Researcher: How does a binder cover exposed hydrophobic side chains when acids, bases and open backbone groups lie between them? That is the problem at this site on a protein-tyrosine-phosphatase from Bacteroidota.

The target sequence is: MKYLMVCLGNICRTPIAVGILRKKLADIGSSSEVDSCGFEPHHIGDSADTRALTVMTENGIDISDHRAKLFHPDNFKNFDLILAMDKFILDDIKRMAKSEDDLKKVDLLLNVQYPGMNCEVPDPYYGDTDGFHKTFDIIDKALDVLIEKYEK

The starting minibinder, 84 residues long, is: GRIMSDEQFDAVLEEEAASIDSADDREWLRLRLNIVYRRLKRNGNADAGLLAKVDYDALREQNGPSEQFAEAMRQVFLKYLAFQ

A model of the two together, with the target as the first chain:
């Protein structure tokens, strides 16, 4: 499987998601791949937010090599599942889709855990460090369900 | 600052897209920059200053677009900022 995690800036929620999922995949011996991207041109080339780095280091996961990049239309061809952190990003991805086959690959991350509920991963950017711990926990639980659904 | 009208933005975008030889790169420029523009309209231009902070060397390295694509994006953002 090839998974793509998508948020706005590609510096907070999606580096956390990539790091957690790569660790879970490694723990089960899966060869599935994970990548991430965003839609903010001014973040291109940026490292993960230092608060994300802190929470991930506390959990034994190194995301220091992360560099933000933009969503690319070829991502529909290159990935099997494209998971948006929120509705806003989901709508932007869908605007770039050219077929029903493209649209079938796209959903909200939390719809993996709660089908049809359209729950979102809150953007922790304007919050405190506690918001980043909550973001970690939300994503971690959703990715446990993703592993059960697609990797077994 | 002032928000470009849809017609003004489209004219700037199409002018700069015309400099790109690749049809795929022209279409991708349109898609990406319309998403950026919709966001600027939605937030009342609050983040327009961030268009000046794009790292075009990083863009070329990660996404592999042509020099023409990166230059066209830069020109659209400069013209948007100058419209302010």
């Amino acid at each position: 499987m090839k998974y793509l995690m998508v948020c706005l800036g590609n510096i907070c929620r999606t580096p956390i998601a990539v790091g957690i999922l790569r660790k879970k995949l490694a723990d089960i011996g899966s060869s599935s791949e994970v990548d991430s991207c965003g839609f903010e041109p001014h973040h291109i080339g940026d490292s993960a937010d230092t608060r994300a780095l802190t929470v991930m280091t506390e959990n034994g996961i190194d995301i220091s090599d992360h560099r933000a990049k933009l969503f690319h239309p070829d991502n529909f061809k290159n990935f099997d599942l494209i998971l948006a952190m929120d509705k806003f990003i989901l709508d932007d991805i869908k605007r770039m889709a050219k077929s029903e086959d493209d649209l079938k690959k796209v959903d909200l991350l939390l719809n993996v855990q709660y089908p049809g509920m359209n729950c979102e991963v809150p953007d922790p950017y304007y919050g405190d460090t506690d918001g980043f711990h909550k973001t970690f926990d939300i994503i971690d639980k959703a990715l446990d369900v993703l592993i059960e659904k697609y990797e077994k | 600052g002032r928000i470009m009208s849809d017609e003004q933005f489209d004219a700037v975008l199409e002018e700069e897209a015309a400099s790109i030889d690749s049809a795929d790169d022209r279409e991708w420029l349109r898609l990406r920059l319309n998403i950026v523009y919709r966001r600027l309209k939605r937030n009342g231009n609050a983040d327009a200053g961030l268009l000046a902070k794009v790292d075009y060397d990083a863009l070329r390295e990660q996404n592999g677009p042509s020099e023409q694509f990166a230059e066209a994006m830069r020109q659209v953002f400069l013209k948007y900022l100058a419209f302010q």

Modeller: All structures and binding effects here are computed, not measured. Binder helix 2 runs from target Pro73 past Met96 and Phe39 to the acidic Glu40 and Asp92. Later binder segments cover target Pro41, His42 and Ile44.

Researcher: Would the binder substitutions R32I and N43R likely compromise its hold on the target?

Modeller: Unlikely; the predicted hold tightens greatly, and both carry forward. In helix 2, Ile32 gives up arginine's hydrogen bond to the target Phe71 backbone but adds packing against target Phe39, while binder Trp28 takes over that bond. Binder Arg43 only grazes target Tyr126. A better hydrophobic match may explain the gain, though the substitutions come together.

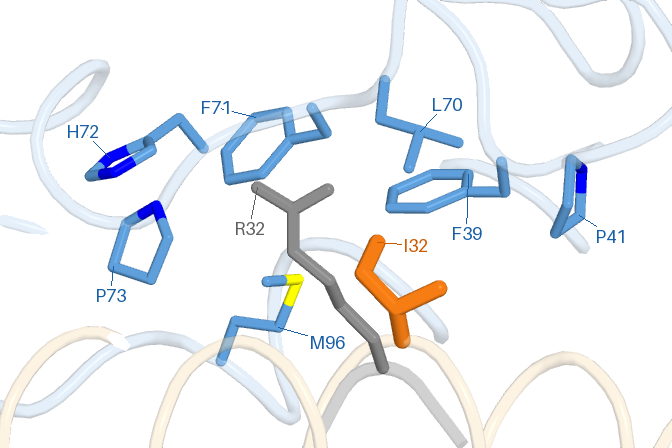
R32I is shown near target Phe39, Leu70 and Phe71, with the old side chain gray, the new one orange and target residues blue. Each close-up shows one of several predicted models, with close polar atoms joined by dashes; the text goes by what most predictions agree on, which may be fewer bonds.

Researcher: How do L31Y, D47V, V54Y and Q62Y look for binding?

Modeller: Poor; predicted binding deteriorates sharply. Binder Tyr62 rests against target Gly45 and Arg67 but loses glutamine's hydrogen bond to the Ala68 backbone. Binder position 54 moves from target Pro41 to His42, and other packing on Pro41 and Ile44 disappears. The added rings may crowd the interface.

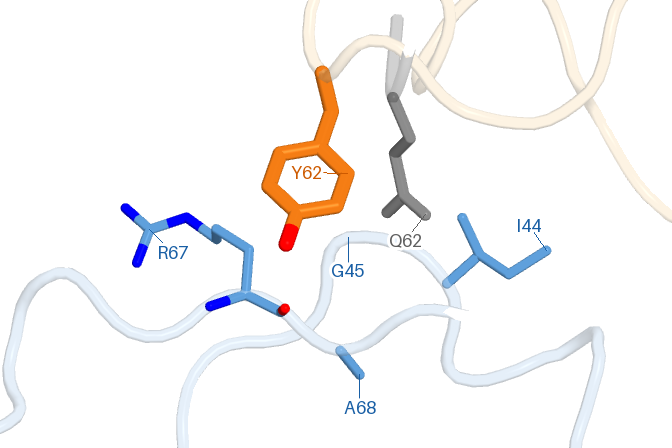
Q62Y is shown near target Gly45, Arg67 and Ala68, with the old binder laid onto the new pose.

Researcher: Is the design with S22D, D25E and W28Y predicted to improve on the best design so far?

Modeller: Yes, an improvement, and all three carry forward. Binder Tyr28 retains tryptophan's backbone bond and its contacts with target His72 and Pro73, and adds packing against Phe71 and Met96. Binder Arg39 gains a bond to the target Phe39 backbone. The other substituted positions make no steady contact, so tyrosine is the likeliest contributor, though unproven.

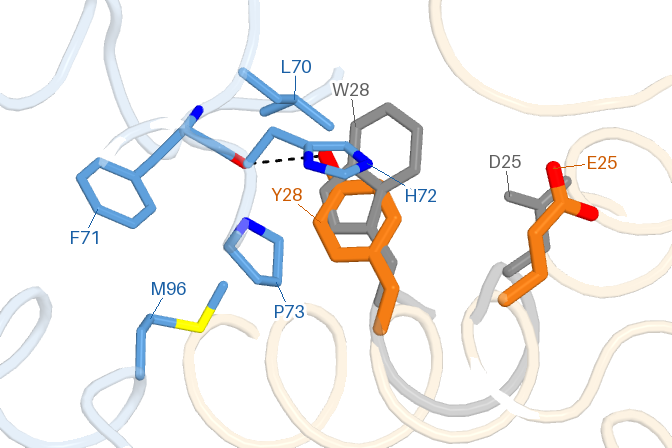
W28Y and D25E are shown with target Phe71, His72, Pro73 and Met96.

Researcher: I32M, R38A, R39H and R42A: keep or toss, binding-wise?

Modeller: Either; predicted binding is about the same, so the best design so far stays. Binder His39 trades arginine's salt bridge with target Glu40 for a hydrogen bond to Asp92, and binder Ala42 loses target Phe88. Broader packing by binder Met32 and removal of a positive charge beside target Arg95 may compensate.

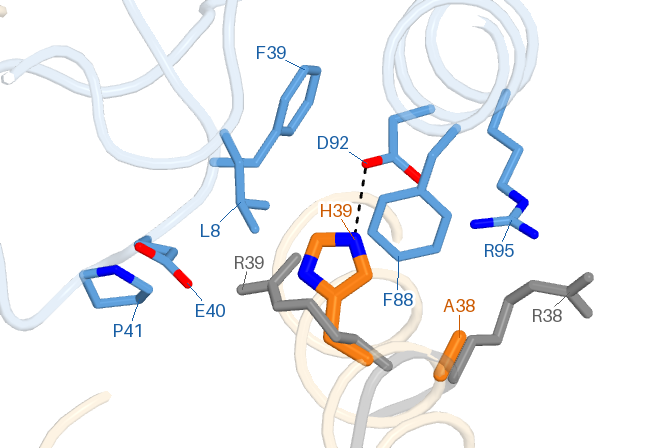
R39H and R38A are shown with target Glu40, Asp92 and Arg95.

Researcher: Would E27R, Y28F, R43W and M73H likely weaken the hold?

Modeller: Yes, severely, in the prediction. Binder Phe28 preserves the ring packing but lacks the hydroxyl for bonding to the target Phe71 backbone. Binder Arg27 gains backbone hydrogen bonds, yet brings its positive charge near target Lys98. Either change could contribute.

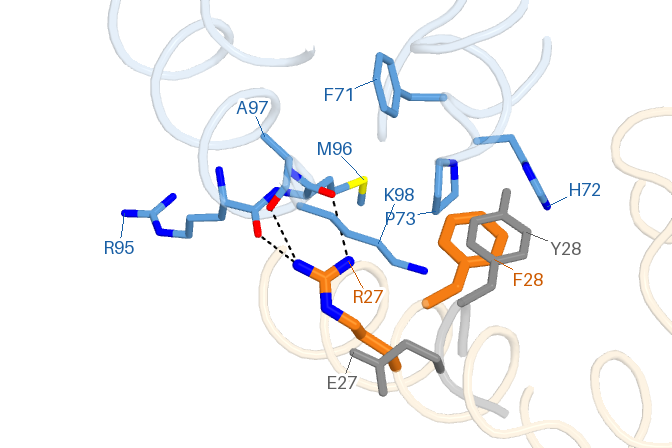
Y28F and E27R are shown with target Phe71, Met96 and Lys98.

Researcher: How do R39D and R42V look?

Modeller: Poor; modelled binding deteriorates. Binder Asp39 puts a negative charge beside target Glu40, where arginine forms a salt bridge, and binder Val42 loses contact with target Phe88. Exchanging attraction for repulsion plausibly outweighs the salt bridges gained elsewhere.

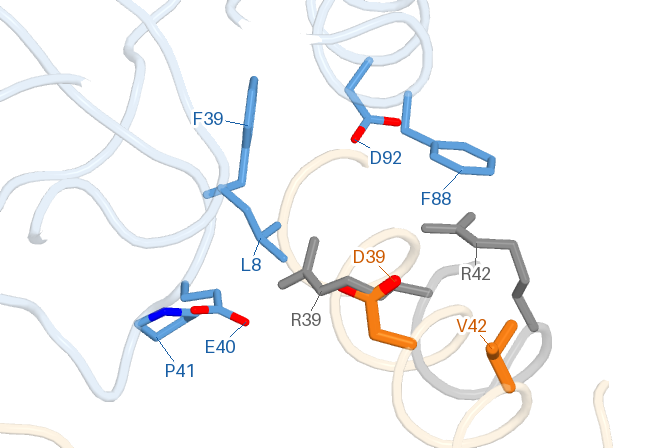
R39D and R42V are shown with target Glu40 and Phe88.

Researcher: Are R38F, R39Y and L59Y predicted to be an improvement?

Modeller: No, a large step backward. Binder Phe38 and Tyr39 both reach target Phe88, and the tyrosine bonds to target Asp92, but binder Arg39's links to target Phe39 and Glu40 vanish. Binder Tyr59 adds target Leu70, and binder Arg43 picks up the salt bridge, so the contacts do not readily explain so large a drop.

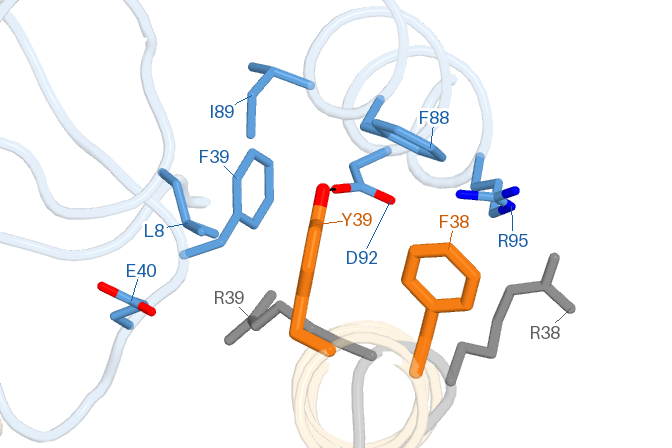
R39Y and R38F are shown with target Leu8, Phe88 and Asp92.

Researcher: E27Q, Y28F, R38V and R39I: keep or toss?

Modeller: Toss; predicted binding worsens greatly. Binder Phe28 loses the bond to the target Phe71 backbone, and binder Ile39 only brushes target Leu8 and Glu40. The binder also shifts on the target, perhaps because nonpolar replacements cannot supply the directional bonds that position helix 2.

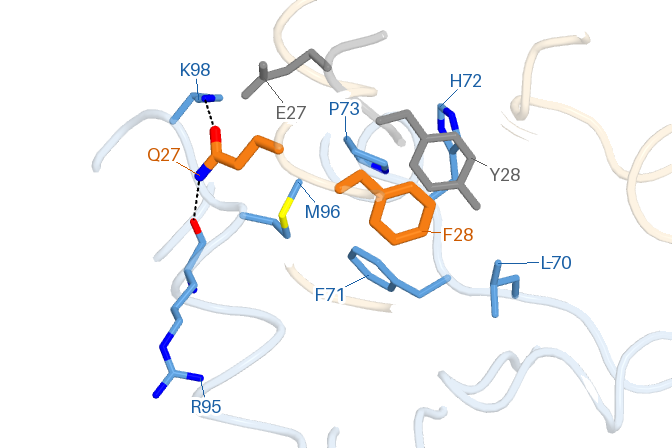
Y28F and E27Q are shown with target Phe71, Pro73 and Met96.

Researcher: Would I32R and L50V likely compromise the hold?

Modeller: Yes, the expected hold is far weaker. Binder Val50 still meets target His42. Binder Arg32 regains its bond to the target Phe71 backbone but abandons Phe39, while binder Tyr28 loses packing against target Phe71. This suggests that hydrophobic contact is worth more here than another hydrogen bond.

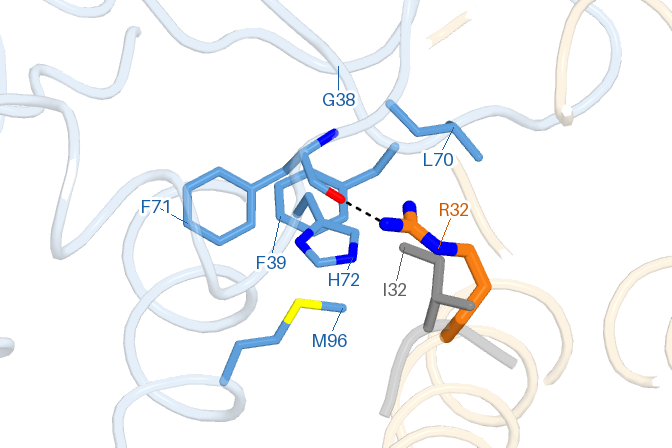
I32R is shown with target Phe39, Leu70, Phe71 and Met96.

Researcher: How do E27L, R38F, R39K and L59V look for binding?

Modeller: Poor; computed binding declines. Binder Phe38 leaves target Arg95, while binder Val59 retains target Ile44. Binder Lys39 still touches target Leu8 but makes neither the Glu40 salt bridge nor the Phe39 backbone bond. Positive charge alone apparently cannot reproduce arginine's reach and forked hydrogen-bonding tip.

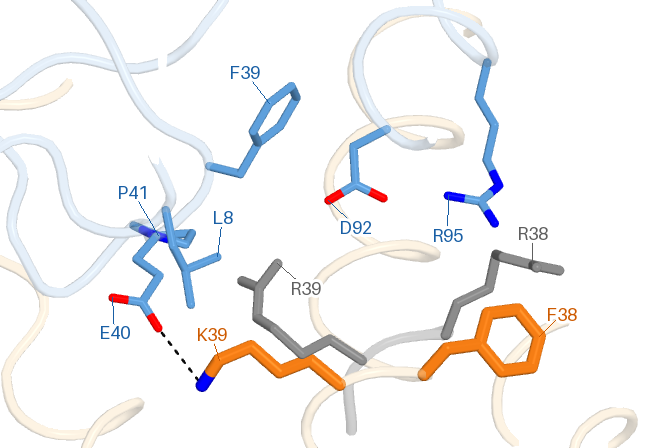
R39K and R38F are shown with target Leu8, Glu40 and Arg95.

Researcher: Are E15A, K53H, D55N and P65V predicted to improve on the best design so far?

Modeller: Yes, an improvement, and all four carry forward. Binder positions 15 and 65 make no steady contact, and its loop positions 53 and 55 only skim target His42 and Ile44, before and after. In helix 4, Gln62 moves from target Ala68 and Lys69 to Arg67, and binder Asn63 settles against target Leu70. The benefit may be indirect; the contacts leave its cause unclear.

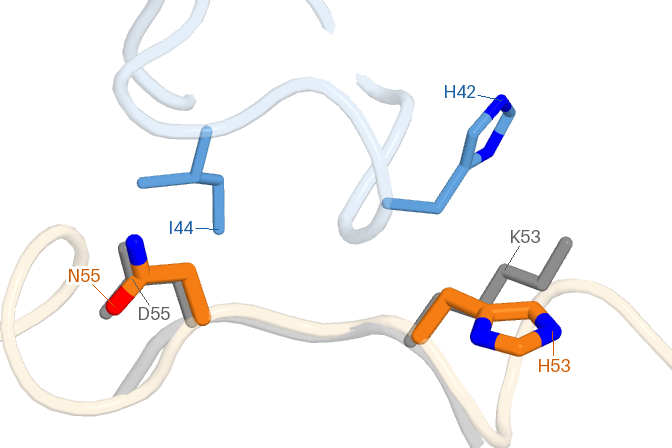
K53H and D55N are shown with target His42 and Ile44.

Researcher: I35L, Q62P and F77I: keep or toss?

Modeller: Toss; predicted binding worsens. Binder Leu35 retains isoleucine's partners, but binder Pro62 and Ile77 lose target Arg67 and Pro41, respectively. Binder Asn63 also releases target Leu70, possibly because the neighbouring proline distorts helix 4.

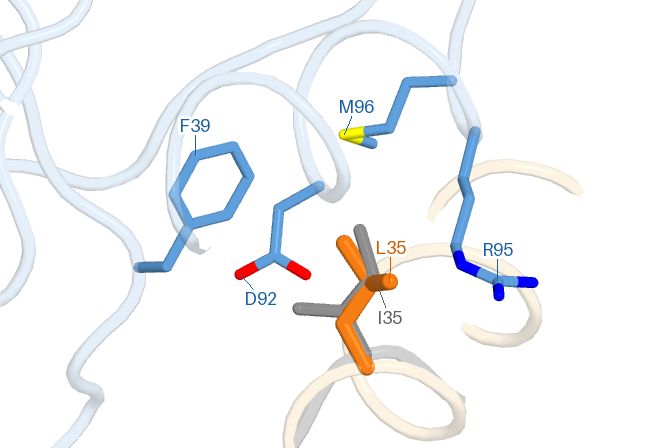
I35L is shown with target Phe39, Asp92, Arg95 and Met96.

Researcher: Would I32M, I35M, R39F and N63G likely loosen the hold?

Modeller: Yes, the modelled loss is large. Both methionines still touch target Phe39, but binder Phe39 cannot form arginine's polar links. Binder Gly63 loses both packing and a backbone hydrogen bond with target Leu70. New hydrophobic contacts seem insufficient to repay those losses.

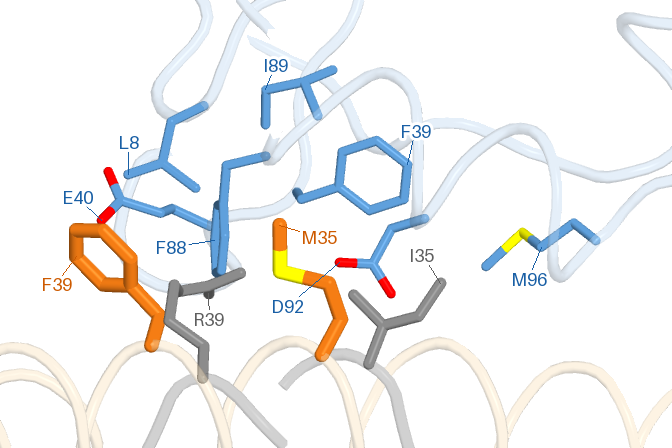
I35M and R39F are shown with target Phe39, Glu40 and Phe88.

Researcher: How do R38H and V54T look?

Modeller: Unremarkable, with predicted binding essentially unchanged, and neither carries forward. Binder His38 sheds both packing and charge repulsion with target Arg95, which may cancel. Binder Thr54, similar in shape to valine, still sits against target Pro41.

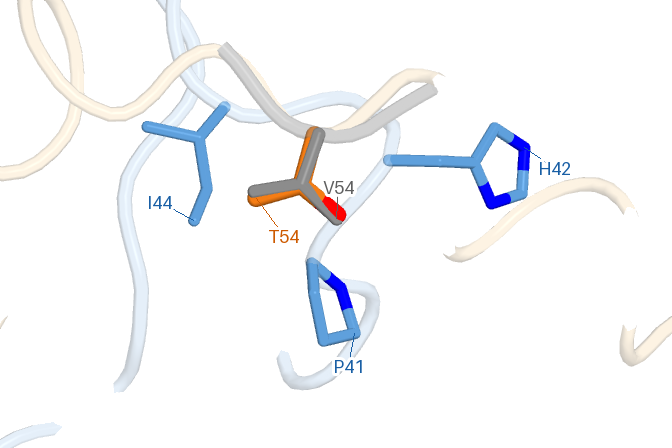
V54T is shown with target Pro41, His42 and Ile44.

Researcher: Is the design with I35V, R39Y, R43Q and Q62R a predicted improvement?

Modeller: No, a step backward. The shorter binder Val35 loses target Met96, and binder Tyr39 retains only target Leu8. Binder Arg62 bonds to the target Arg67 backbone but approaches the positive Lys69, so it probably offers limited compensation.

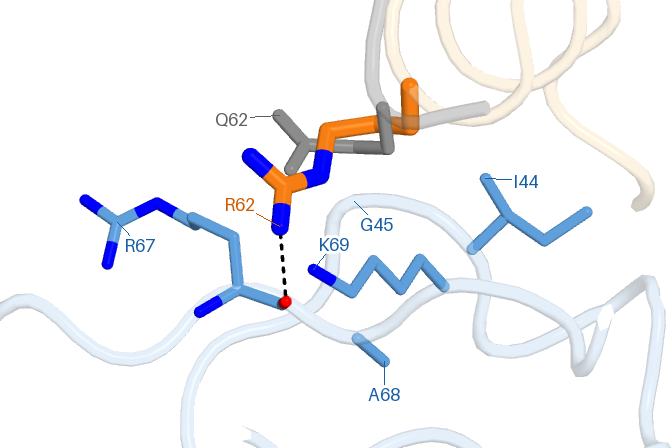
Q62R is shown with target Ile44, Arg67 and Lys69.

Researcher: E27K, Y28E, R39M and R43P: keep or toss?

Modeller: Toss; expected binding is far worse. Binder Glu28 bonds to target His72 but loses Phe71 and Met96 and lies near the acidic Asp74. Binder Met39 cannot form a salt bridge with target Glu40, and proline may additionally disturb helix 2.

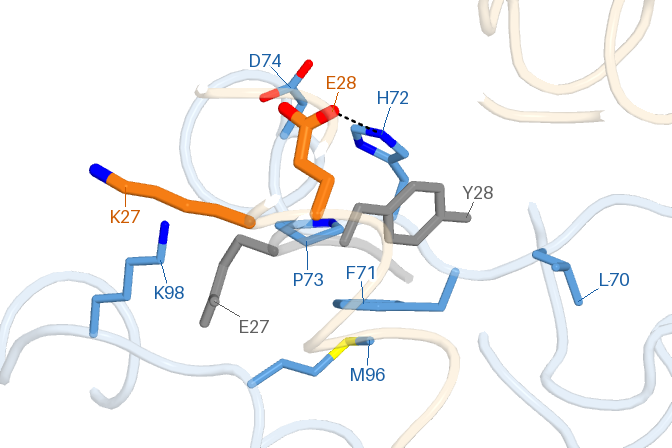
Y28E and E27K are shown with target Phe71, His72, Asp74 and Lys98.

Researcher: Would I32R and N63F likely compromise the hold?

Modeller: Yes, the predicted hold weakens sharply. Binder Arg32 again leaves target Phe39, and binder Tyr28 loses packing with target Phe71 and Met96, suggesting that arginine competes with the tyrosine for space. Binder Phe63 also forfeits the bond to the target Leu70 backbone.

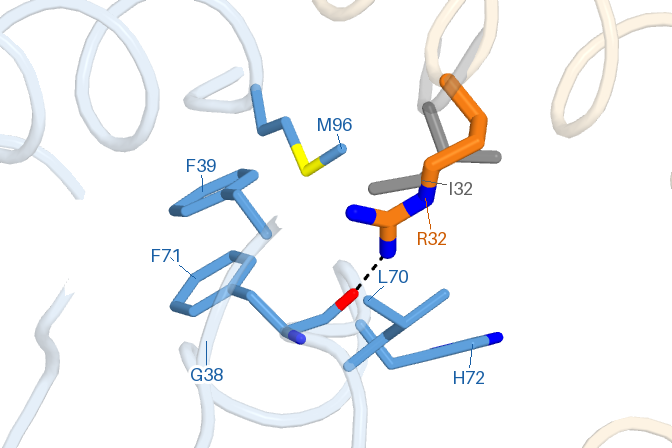
I32R is shown with target Phe39, Leu70 and Phe71.

Researcher: How do E27Y, V54F and A58Y look for binding?

Modeller: Poor; computed binding deteriorates greatly. Binder Tyr27 meets target Lys98, and the other rings extend their contacts around target Ile44, but binder Gln62 and Asn63 lose their packing. The added bulk may displace helix 4.

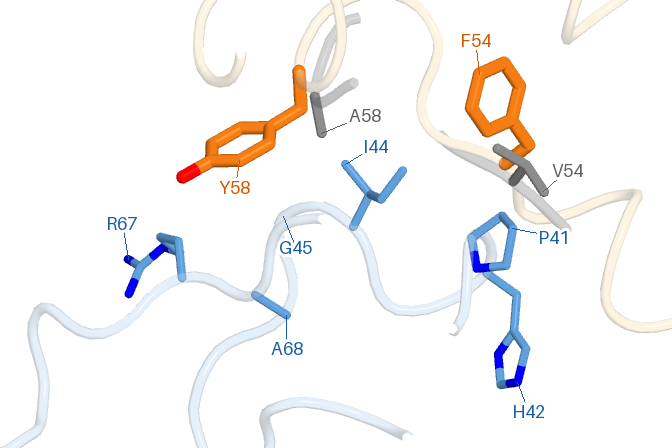
A58Y and V54F are shown with target Pro41, Ile44, Gly45 and Arg67.

Researcher: Which design is best overall?

Modeller: The one combining E15A, S22D, D25E, W28Y, R32I, N43R, K53H, D55N and P65V. It is predicted to bind far better than the start, with a confidently modelled interface.

Its sequence is: GRIMSDEQFDAVLEAEAASIDDADEREYLRLILNIVYRRLKRRGNADAGLLAHVNYDALREQNGVSEQFAEAMRQVFLKYLAFQ

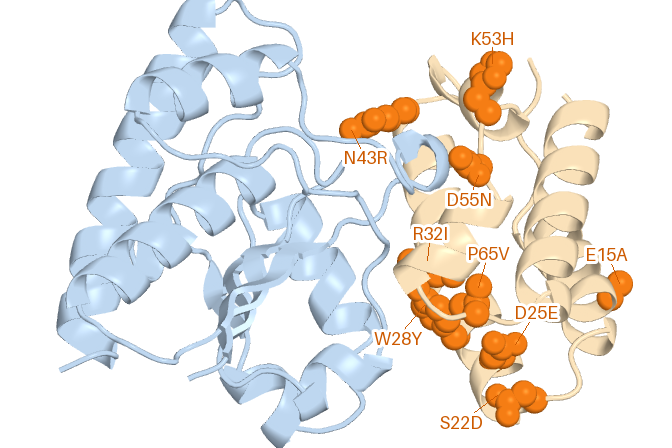
The final complex is shown with the target pale blue, the binder pale orange and side chains that differ from the start as orange spheres.

Researcher: What does this target want from a binder?

Modeller: The predictions favor a hydrophobic helix face with a polar anchor at each end, although grouped substitutions make individual preferences inferences. Binder Leu31, Ile32 and Ile35 cover target Phe39 and Met96. At one end, binder Tyr28 supplies a ring and a hydrogen bond to the target Phe71 backbone. At the other, binder Arg39 engages target Glu40 and the Phe39 backbone; of the designs replacing it, only the one with histidine holds level.

Around target Pro41 and Ile44, the predictions favor compact side chains at binder positions 54 and 58, supported by binder Val36, Leu59 and Phe77. The binder's amides Gln62 and Asn63 suit target Arg67 and Leu70, while binder Arg38 appears dispensable. On the binder, the predictions argue against arginine at 32, acids at 28 or 39, prolines in the contacting helices, and large rings at 54, 58 or 62.